Reshaping a minibinder against OsmC

An arginine in a loop, next to a leucine and among several helical lysines, marks the site studied here on the bacterial osmotically inducible protein OsmC. Arginine and lysine each offer a binder a charged tip and a long, partly nonpolar stem.

Target sequence: MNKILKAEAKWIQGTEVESETRGFKLTIDKPLEENGTNLGPKPAELSLQALGGCILFAYLYAAEKLRVEIEGLKVDVEGEIVPGGWIDEQNIERTGFKQVKFAVQVKTKHPEETIKKVHQLAKKVSPMFDNFSHAVKLEGTFSIH

Starting binder, 63 residues: NHLSEEDEEIYFEELDDLIDEFLDFIDENEDELYEYGYDGYEPYEEFQEEFDERLDELEEALN

Modelled complex:
Amino acid sequence: MNKILKAEAKWIQGTEVESETRGFKLTIDKPLEENGTNLGPKPAELSLQALGGCILFAYLYAAEKLRVEIEGLKVDVEGEIVPGGWIDEQNIERTGFKQVKFAVQVKTKHPEETIKKVHQLAKKVSPMFDNFSHAVKLEGTFSIH
Amino acid sequence: NHLSEEDEEIYFEELDDLIDEFLDFIDENEDELYEYGYDGYEPYEEFQEEFDERLDELEEALN
């Protein structure tokens, strides 16, 4: 049976948004140069954080299953996004990331060839890697109260 | 870790071979793993147990 993950985001004021999942609250905002109040990361930045965290967890899972010892692990993520964000009428531009790259730094006594295999398995088991690699069905509704 | 440097190198080489078998299992069972999930597919759990047992035996033999 599939699990349902839930999140809520609500507008507080200006560019300040509060999000919540399972009682964990985060502030989402825009930087000052984009006329925000800089109280938290942008939504796009949070998606990169989620990808990096998920890849890190996938690495730990893969290493555990393959009995590979990791002494240190860091994941850096970057995404290329088009400024302005809107699709125009002559549109071949997308509003989301054009490309996302991640880099994993591993401290280990195991040979590099073994870590390449951990990397392979980690990519297969990472839900967020899958989400960035394939389209996900979206459905939306609205209501007025 | 309590292995000598020479025994550690042998362990890593044998582990790498076993990891190839693990990845082969994943590739050969990809459809079932997708349908049932890793934790929901009993042959995967059985393979993991066998994999761990083979490594425990290797470590003991080198120790």

All structures and outcomes below are computed predictions that no experiment has checked. The binder's first helix lies along target Lys117 and Lys124, its second meets target Lys65 and Arg67, and both touch target Leu66. Each step mutates the parent, meaning the best design so far, and mutations always refer to binder residues.

Problem 1. In the first helix, Asp16 hydrogen-bonds to target Thr114 and forms a salt bridge with target Lys117, which binder Leu23 also touches. Would p.Asp16Gln + p.Leu23Trp disrupt binding?

Solution. Yes, binding is predicted to suffer badly, and the variant has no reliable placement on the target. The lost charge or the bulky tryptophan could be responsible, but this step cannot separate them.

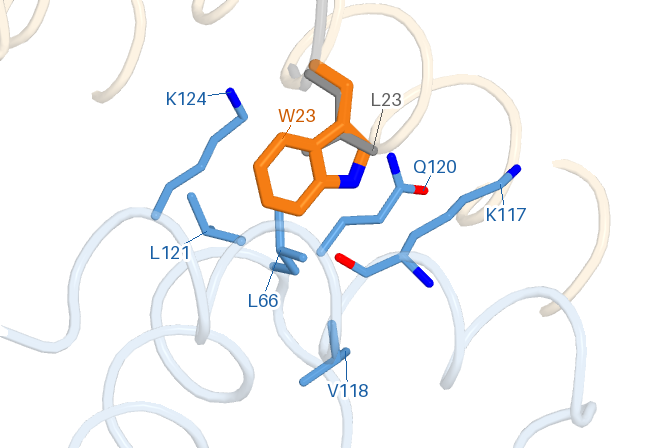
The p.Leu23Trp mutation overlaid on the parent's pose, with the old side chain gray, the new one orange, and target Leu66, Lys117, Val118, Gln120, Leu121 and Lys124 blue. Throughout, dashed lines are the polar contacts of just the one model drawn; only those that persist from model to model count as bonds in the text.

Problem 2. Leu15, in the first helix, only grazes target Leu66, Arg67, Val68 and His110. Could you tell whether p.Leu15His makes a weaker binder?

Solution. Not weaker; stronger, in fact, by prediction. His15 hydrogen-bonds to the backbone of target Leu66 and rests against target Arg67 and His110, while binder Asp16 gains packing against target Lys117. A polar ring probably anchors this loop as leucine cannot. This variant becomes the parent.

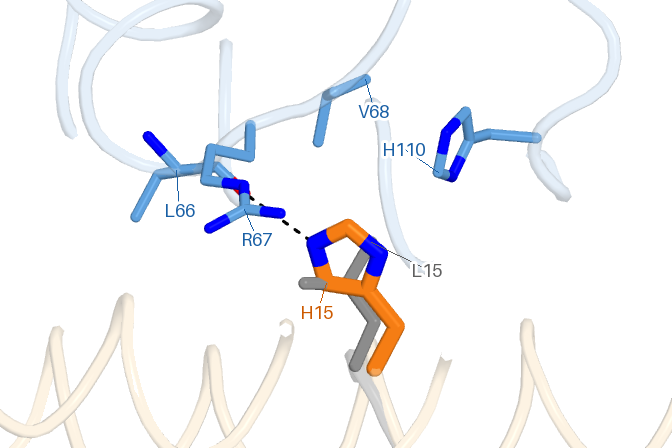
The p.Leu15His mutation beside target Leu66, Arg67, Val68 and His110.

Problem 3. Phe51, in the second helix, lies against target Leu66. Is the p.Phe51Tyr variant a stronger binder?

Solution. No, it is expected to bind about as well, so the parent stays. Tyrosine keeps the contact and adds a hydrogen bond to the backbone of target Leu66, which may only repay the cost of taking its hydroxyl out of water.

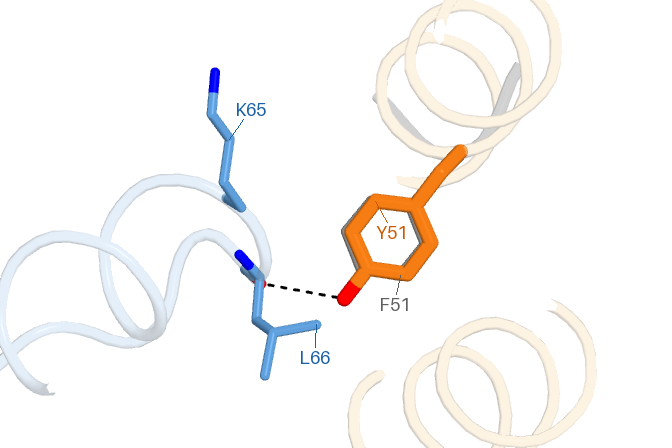
The p.Phe51Tyr mutation beside target Lys65 and Leu66.

Problem 4. Asp16 still engages target Thr114 and Lys117, while Tyr44, in the second helix, now only brushes target Tyr61 and Lys65. Would p.Asp16Leu + p.Tyr44Phe disrupt binding?

Solution. No, the pair enhances predicted binding, and both mutations are carried forward. Leu16 lies against target Glu113 and Lys117, Phe44 skims target Tyr61, and binder His15 loses its packing with target Arg67 and His110. Covering the stems of charged residues may be worth more than the old polar bonds, though neither mutation can be credited alone.

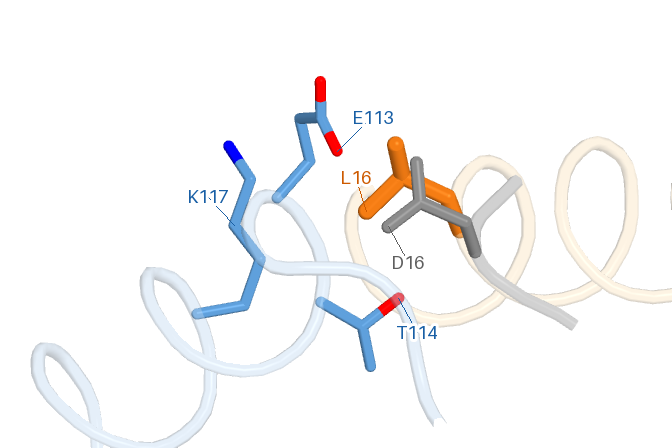
The p.Asp16Leu mutation beside target Glu113, Thr114 and Lys117.

Problem 5. Leu16 touches target Glu113 and Lys117. Asp52, in the second helix, holds target Arg67 through a salt bridge and a hydrogen bond from its own backbone. Might p.Leu16Phe + p.Asp52Asn make a weaker binder?

Solution. Yes, a far weaker one in the prediction, with no trustworthy bound arrangement. Either the larger ring or the loss of charge beside the arginine could explain this.

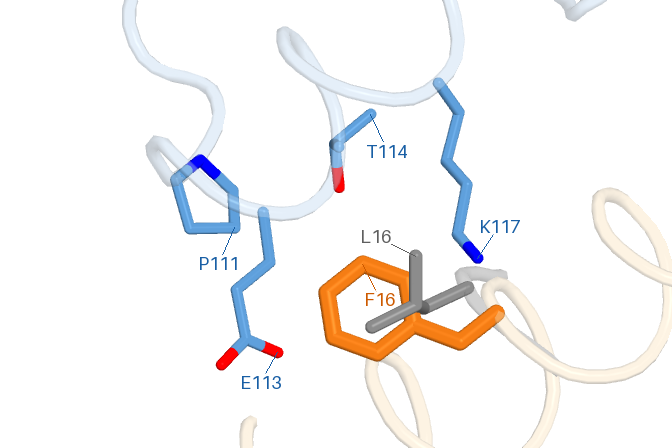
The p.Leu16Phe mutation beside target Pro111, Glu113, Thr114 and Lys117.

Problem 6. Phe51 still rests on target Leu66 in the current parent. Is p.Phe51Tyr a stronger binder in this setting?

Solution. No, modelled binding is again about equal, and the mutation is not kept. The hydrogen bond to the backbone of target Leu66 reappears, suggesting that the ring matters more than the hydroxyl.

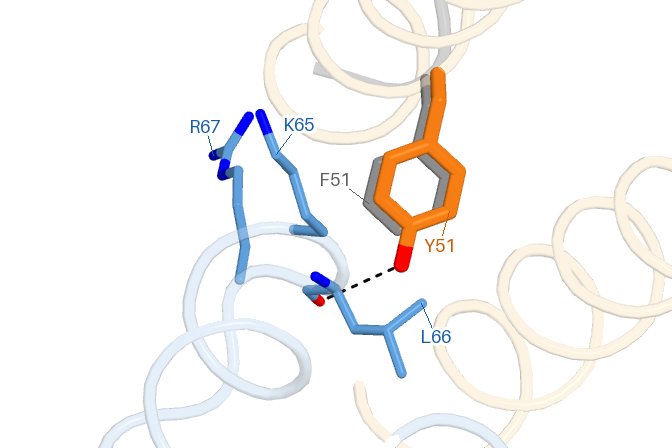
The p.Phe51Tyr mutation beside target Lys65, Leu66 and Arg67.

Problem 7. Leu16 sits against target Glu113 and Lys117. Would p.Leu16Phe alone disrupt binding?

Solution. Yes, predicted binding is severely disrupted, and no dependable pose emerges. A rigid aromatic ring probably fits poorly where leucine sits. This mutation is enough to account for step 5, leaving the effect of p.Asp52Asn unknown.

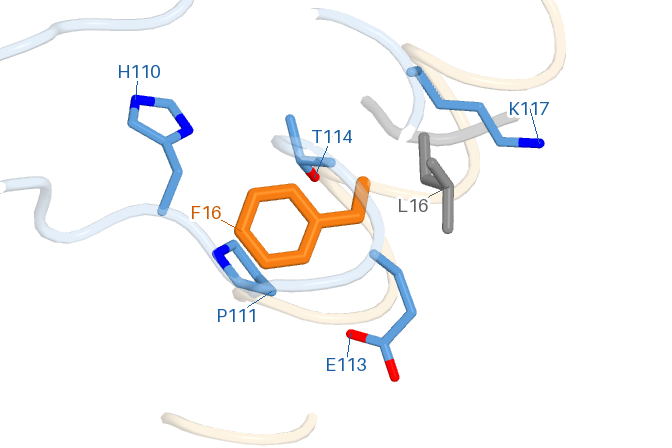
The p.Leu16Phe mutation overlaid on the parent's pose, with target His110, Pro111, Glu113, Thr114 and Lys117.

Problem 8. Gln48, in the second helix, lies along target Lys65 and hydrogen-bonds to its backbone. Can you say whether p.Gln48Asn weakens the binder?

Solution. Yes, it is computed to be much weaker. Asn48 still hydrogen-bonds to target Lys65, but the backbone bond and the packing are gone, probably because the side chain is a carbon shorter. Binder Tyr38 also loses target Val125. New contacts from binder Phe22 to target Leu121 and from binder Asp52 to target Lys65 do not appear to compensate.

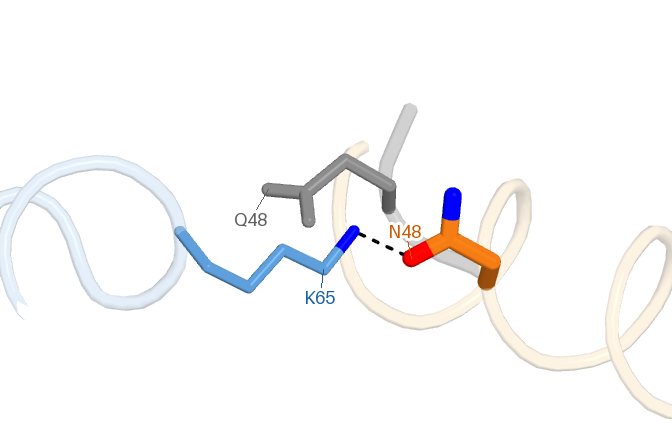
The p.Gln48Asn mutation beside target Lys65.

Problem 9. Asp20, in the first helix, forms a salt bridge with target Lys117. Is the p.Asp20Tyr variant a stronger binder?

Solution. No, it is predicted to be far weaker and cannot be placed with confidence. With position 16 now a leucine, Asp20 is the binder's remaining charge partner for that lysine, a role that bulky, neutral tyrosine presumably cannot fill.

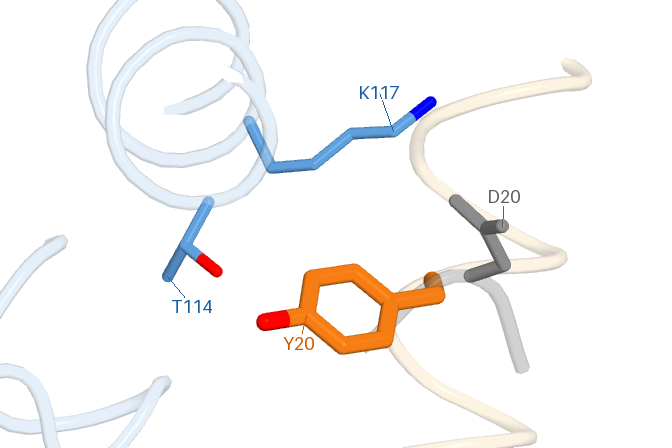
The p.Asp20Tyr mutation beside target Thr114 and Lys117.

Problem 10. The ring of Phe51 covers target Leu66. Would p.Phe51Leu disrupt binding?

Solution. Yes, modelled binding falls sharply. Leu51 still touches target Leu66, but binder Asp52 loses its salt bridge to target Arg67. Binder His15 gains a bond to that arginine's backbone, and binder Ile26 reaches target Leu121. The smaller side chain may let the helices settle less favorably.

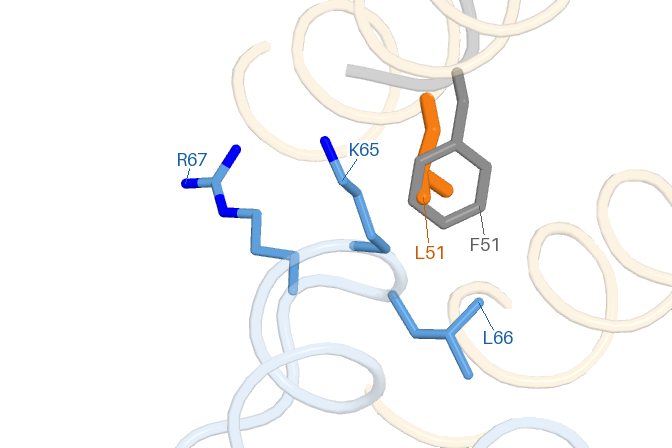
The p.Phe51Leu mutation beside target Lys65, Leu66 and Arg67.

Problem 11. Asp56, in the second helix, forms a salt bridge with target Arg67. Could you tell whether p.Asp56Asn makes a weaker binder?

Solution. Not weaker, just about equivalent by prediction, and the parent stays. Asn56 hydrogen-bonds to the arginine, while binder Asp52 loses its backbone bond to it. A neutral polar partner seems sufficient at position 56.

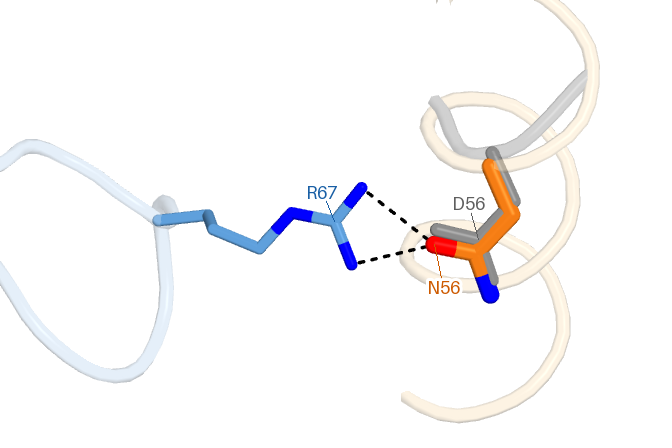
The p.Asp56Asn mutation beside target Arg67.

Problem 12. Leu55, in the second helix, leans on target Arg67. Is the p.Leu55Val variant a stronger binder?

Solution. Yes, it is predicted to be stronger, and it becomes the parent. Val55 keeps the contact, and binder His15 and Phe51 now also press against the arginine. The shorter side chain probably leaves room for these neighbors to close in.

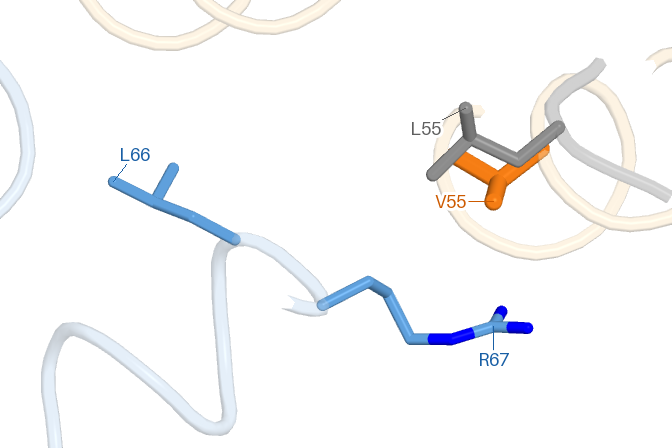
The p.Leu55Val mutation beside target Leu66 and Arg67.

Problem 13. In the first helix, Phe12 touches target His110 and Pro111, and Phe22 touches target Leu66. Would p.Phe12Leu + p.Phe22Tyr disrupt binding?

Solution. Yes, a large loss of binding is predicted. Leu12 retains only target Pro111, while Tyr22 stays on target Leu66. Packing also disappears between binder Asp39 and target Tyr61, and between binder Phe44 and target Lys65. Reduced coverage at position 12 or a hydroxyl in nonpolar surroundings at position 22 may be the cause, but neither is tested alone.

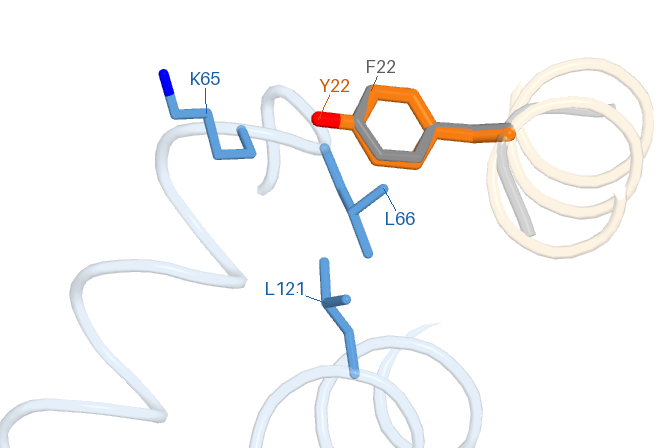
The p.Phe22Tyr mutation beside target Lys65, Leu66 and Leu121.

Problem 14. Phe51 now contacts both target Leu66 and Arg67. Might p.Phe51Leu weaken this parent?

Solution. Yes, the computed binding is much weaker. Leu51 reaches only target Leu66. Together with the tolerated tyrosine, this suggests that the position needs the breadth of an aromatic ring.

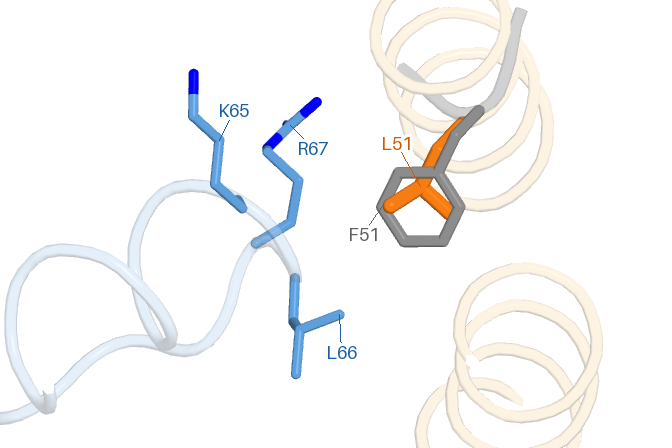
The p.Phe51Leu mutation with target Lys65, Leu66 and Arg67.

Problem 15. Phe51 spans target Leu66 and Arg67, and Asp56 pairs with the arginine's charge. Is the p.Phe51Leu + p.Asp56Glu variant a stronger binder?

Solution. No, it is expected to be far weaker. Leu51 hardly reaches target Lys65 and Leu66, Glu56 only skims target Arg67, and binder Phe44 loses its packing with target Lys65. Losing the ring could explain the result by itself. The longer acid offers no rescue, but its own effect is unknown.

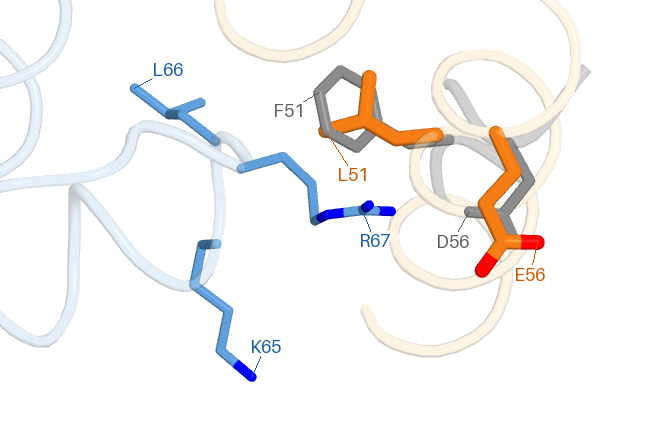
The p.Phe51Leu + p.Asp56Glu mutations beside target Lys65, Leu66 and Arg67.

Problem 16. In this parent, Phe44 rests against target Lys65. Would p.Phe44Glu disrupt binding?

Solution. Yes, predicted binding drops steeply, leaving no credible pose to inspect. Although glutamate could in principle pair with lysine, this position may need a ring against the lysine's stem. An added acid might also repel binder Asp39.

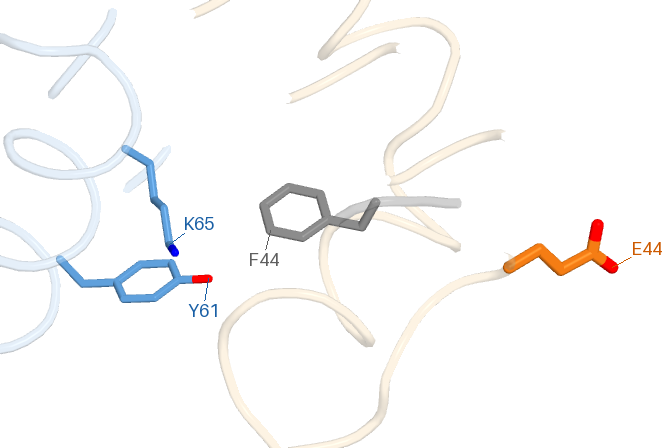
The p.Phe44Glu mutation overlaid on the parent's pose, with target Tyr61 and Lys65.

Problem 17. His15 hydrogen-bonds to the backbone of target Leu66 and lies against target Arg67. Can you say whether p.His15Asp makes a weaker binder?

Solution. Yes, a much weaker one by prediction, and its position on the target is uncertain. Aspartate cannot donate a hydrogen bond to a backbone carbonyl, and partly burying its charge is probably costly even near an arginine.

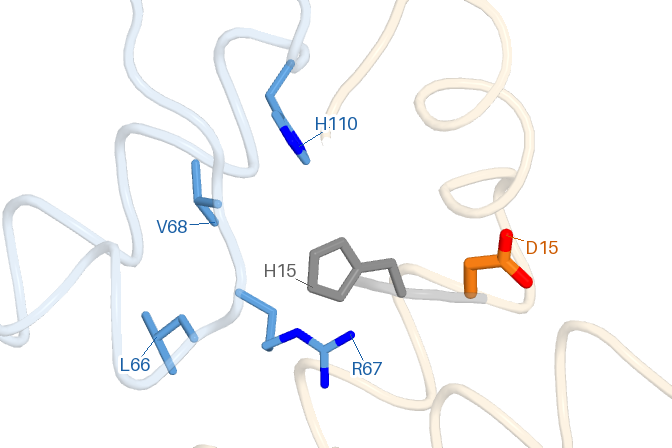
The p.His15Asp mutation overlaid on the parent's pose, with target Leu66, Arg67, Val68 and His110.

The best design overall comes from step 12 and carries p.Leu15His + p.Asp16Leu + p.Tyr44Phe + p.Leu55Val. It is predicted to bind far better than the starting design, and its interface is modelled with confidence.

Final sequence: NHLSEEDEEIYFEEHLDLIDEFLDFIDENEDELYEYGYDGYEPFEEFQEEFDERVDELEEALN

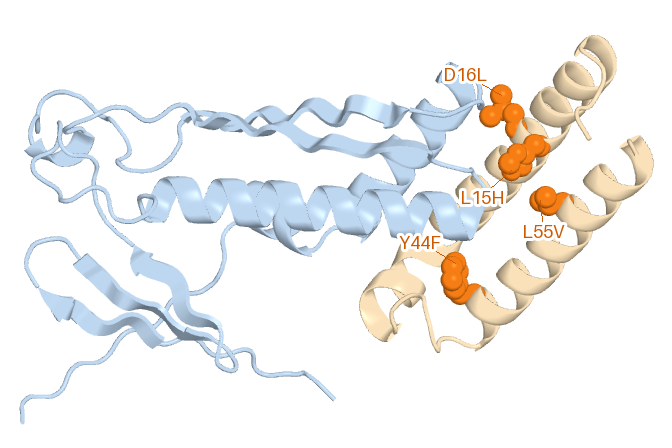
The whole final complex, with the target pale blue, the binder pale orange, and side chains that differ from the start as orange spheres.

The predictions favor a binder that closely surrounds target Leu66 and Arg67. On the binder, that means histidine at 15 to bond to the target backbone, an aromatic ring at 51, and compact valine at 55. Binder Asp52, Asp56 and Glu59 meet the arginine's charge, although asparagine serves about as well at 56.

Around the target's lysines, the predictions favor nonpolar contact combined with a nearby acid. Binder Leu16, Ile19 and Leu23 flank target Lys117 while Asp20 pairs with it, and binder Ile26 and Asp27, never varied, do likewise at target Lys124. Target Lys65 takes binder Phe44 and Asp39, with Gln48 long enough to reach its backbone. Binder Phe12 and Phe22 are best retained, though they are tested only together.

The predictions argue against phenylalanine at binder position 16, tyrosine at 20, a shorter amide at 48, leucine at 51, and acids at 15 or 44. Although the site is rich in positive charge, an acid appears to be a poor substitute for a ring that already fits.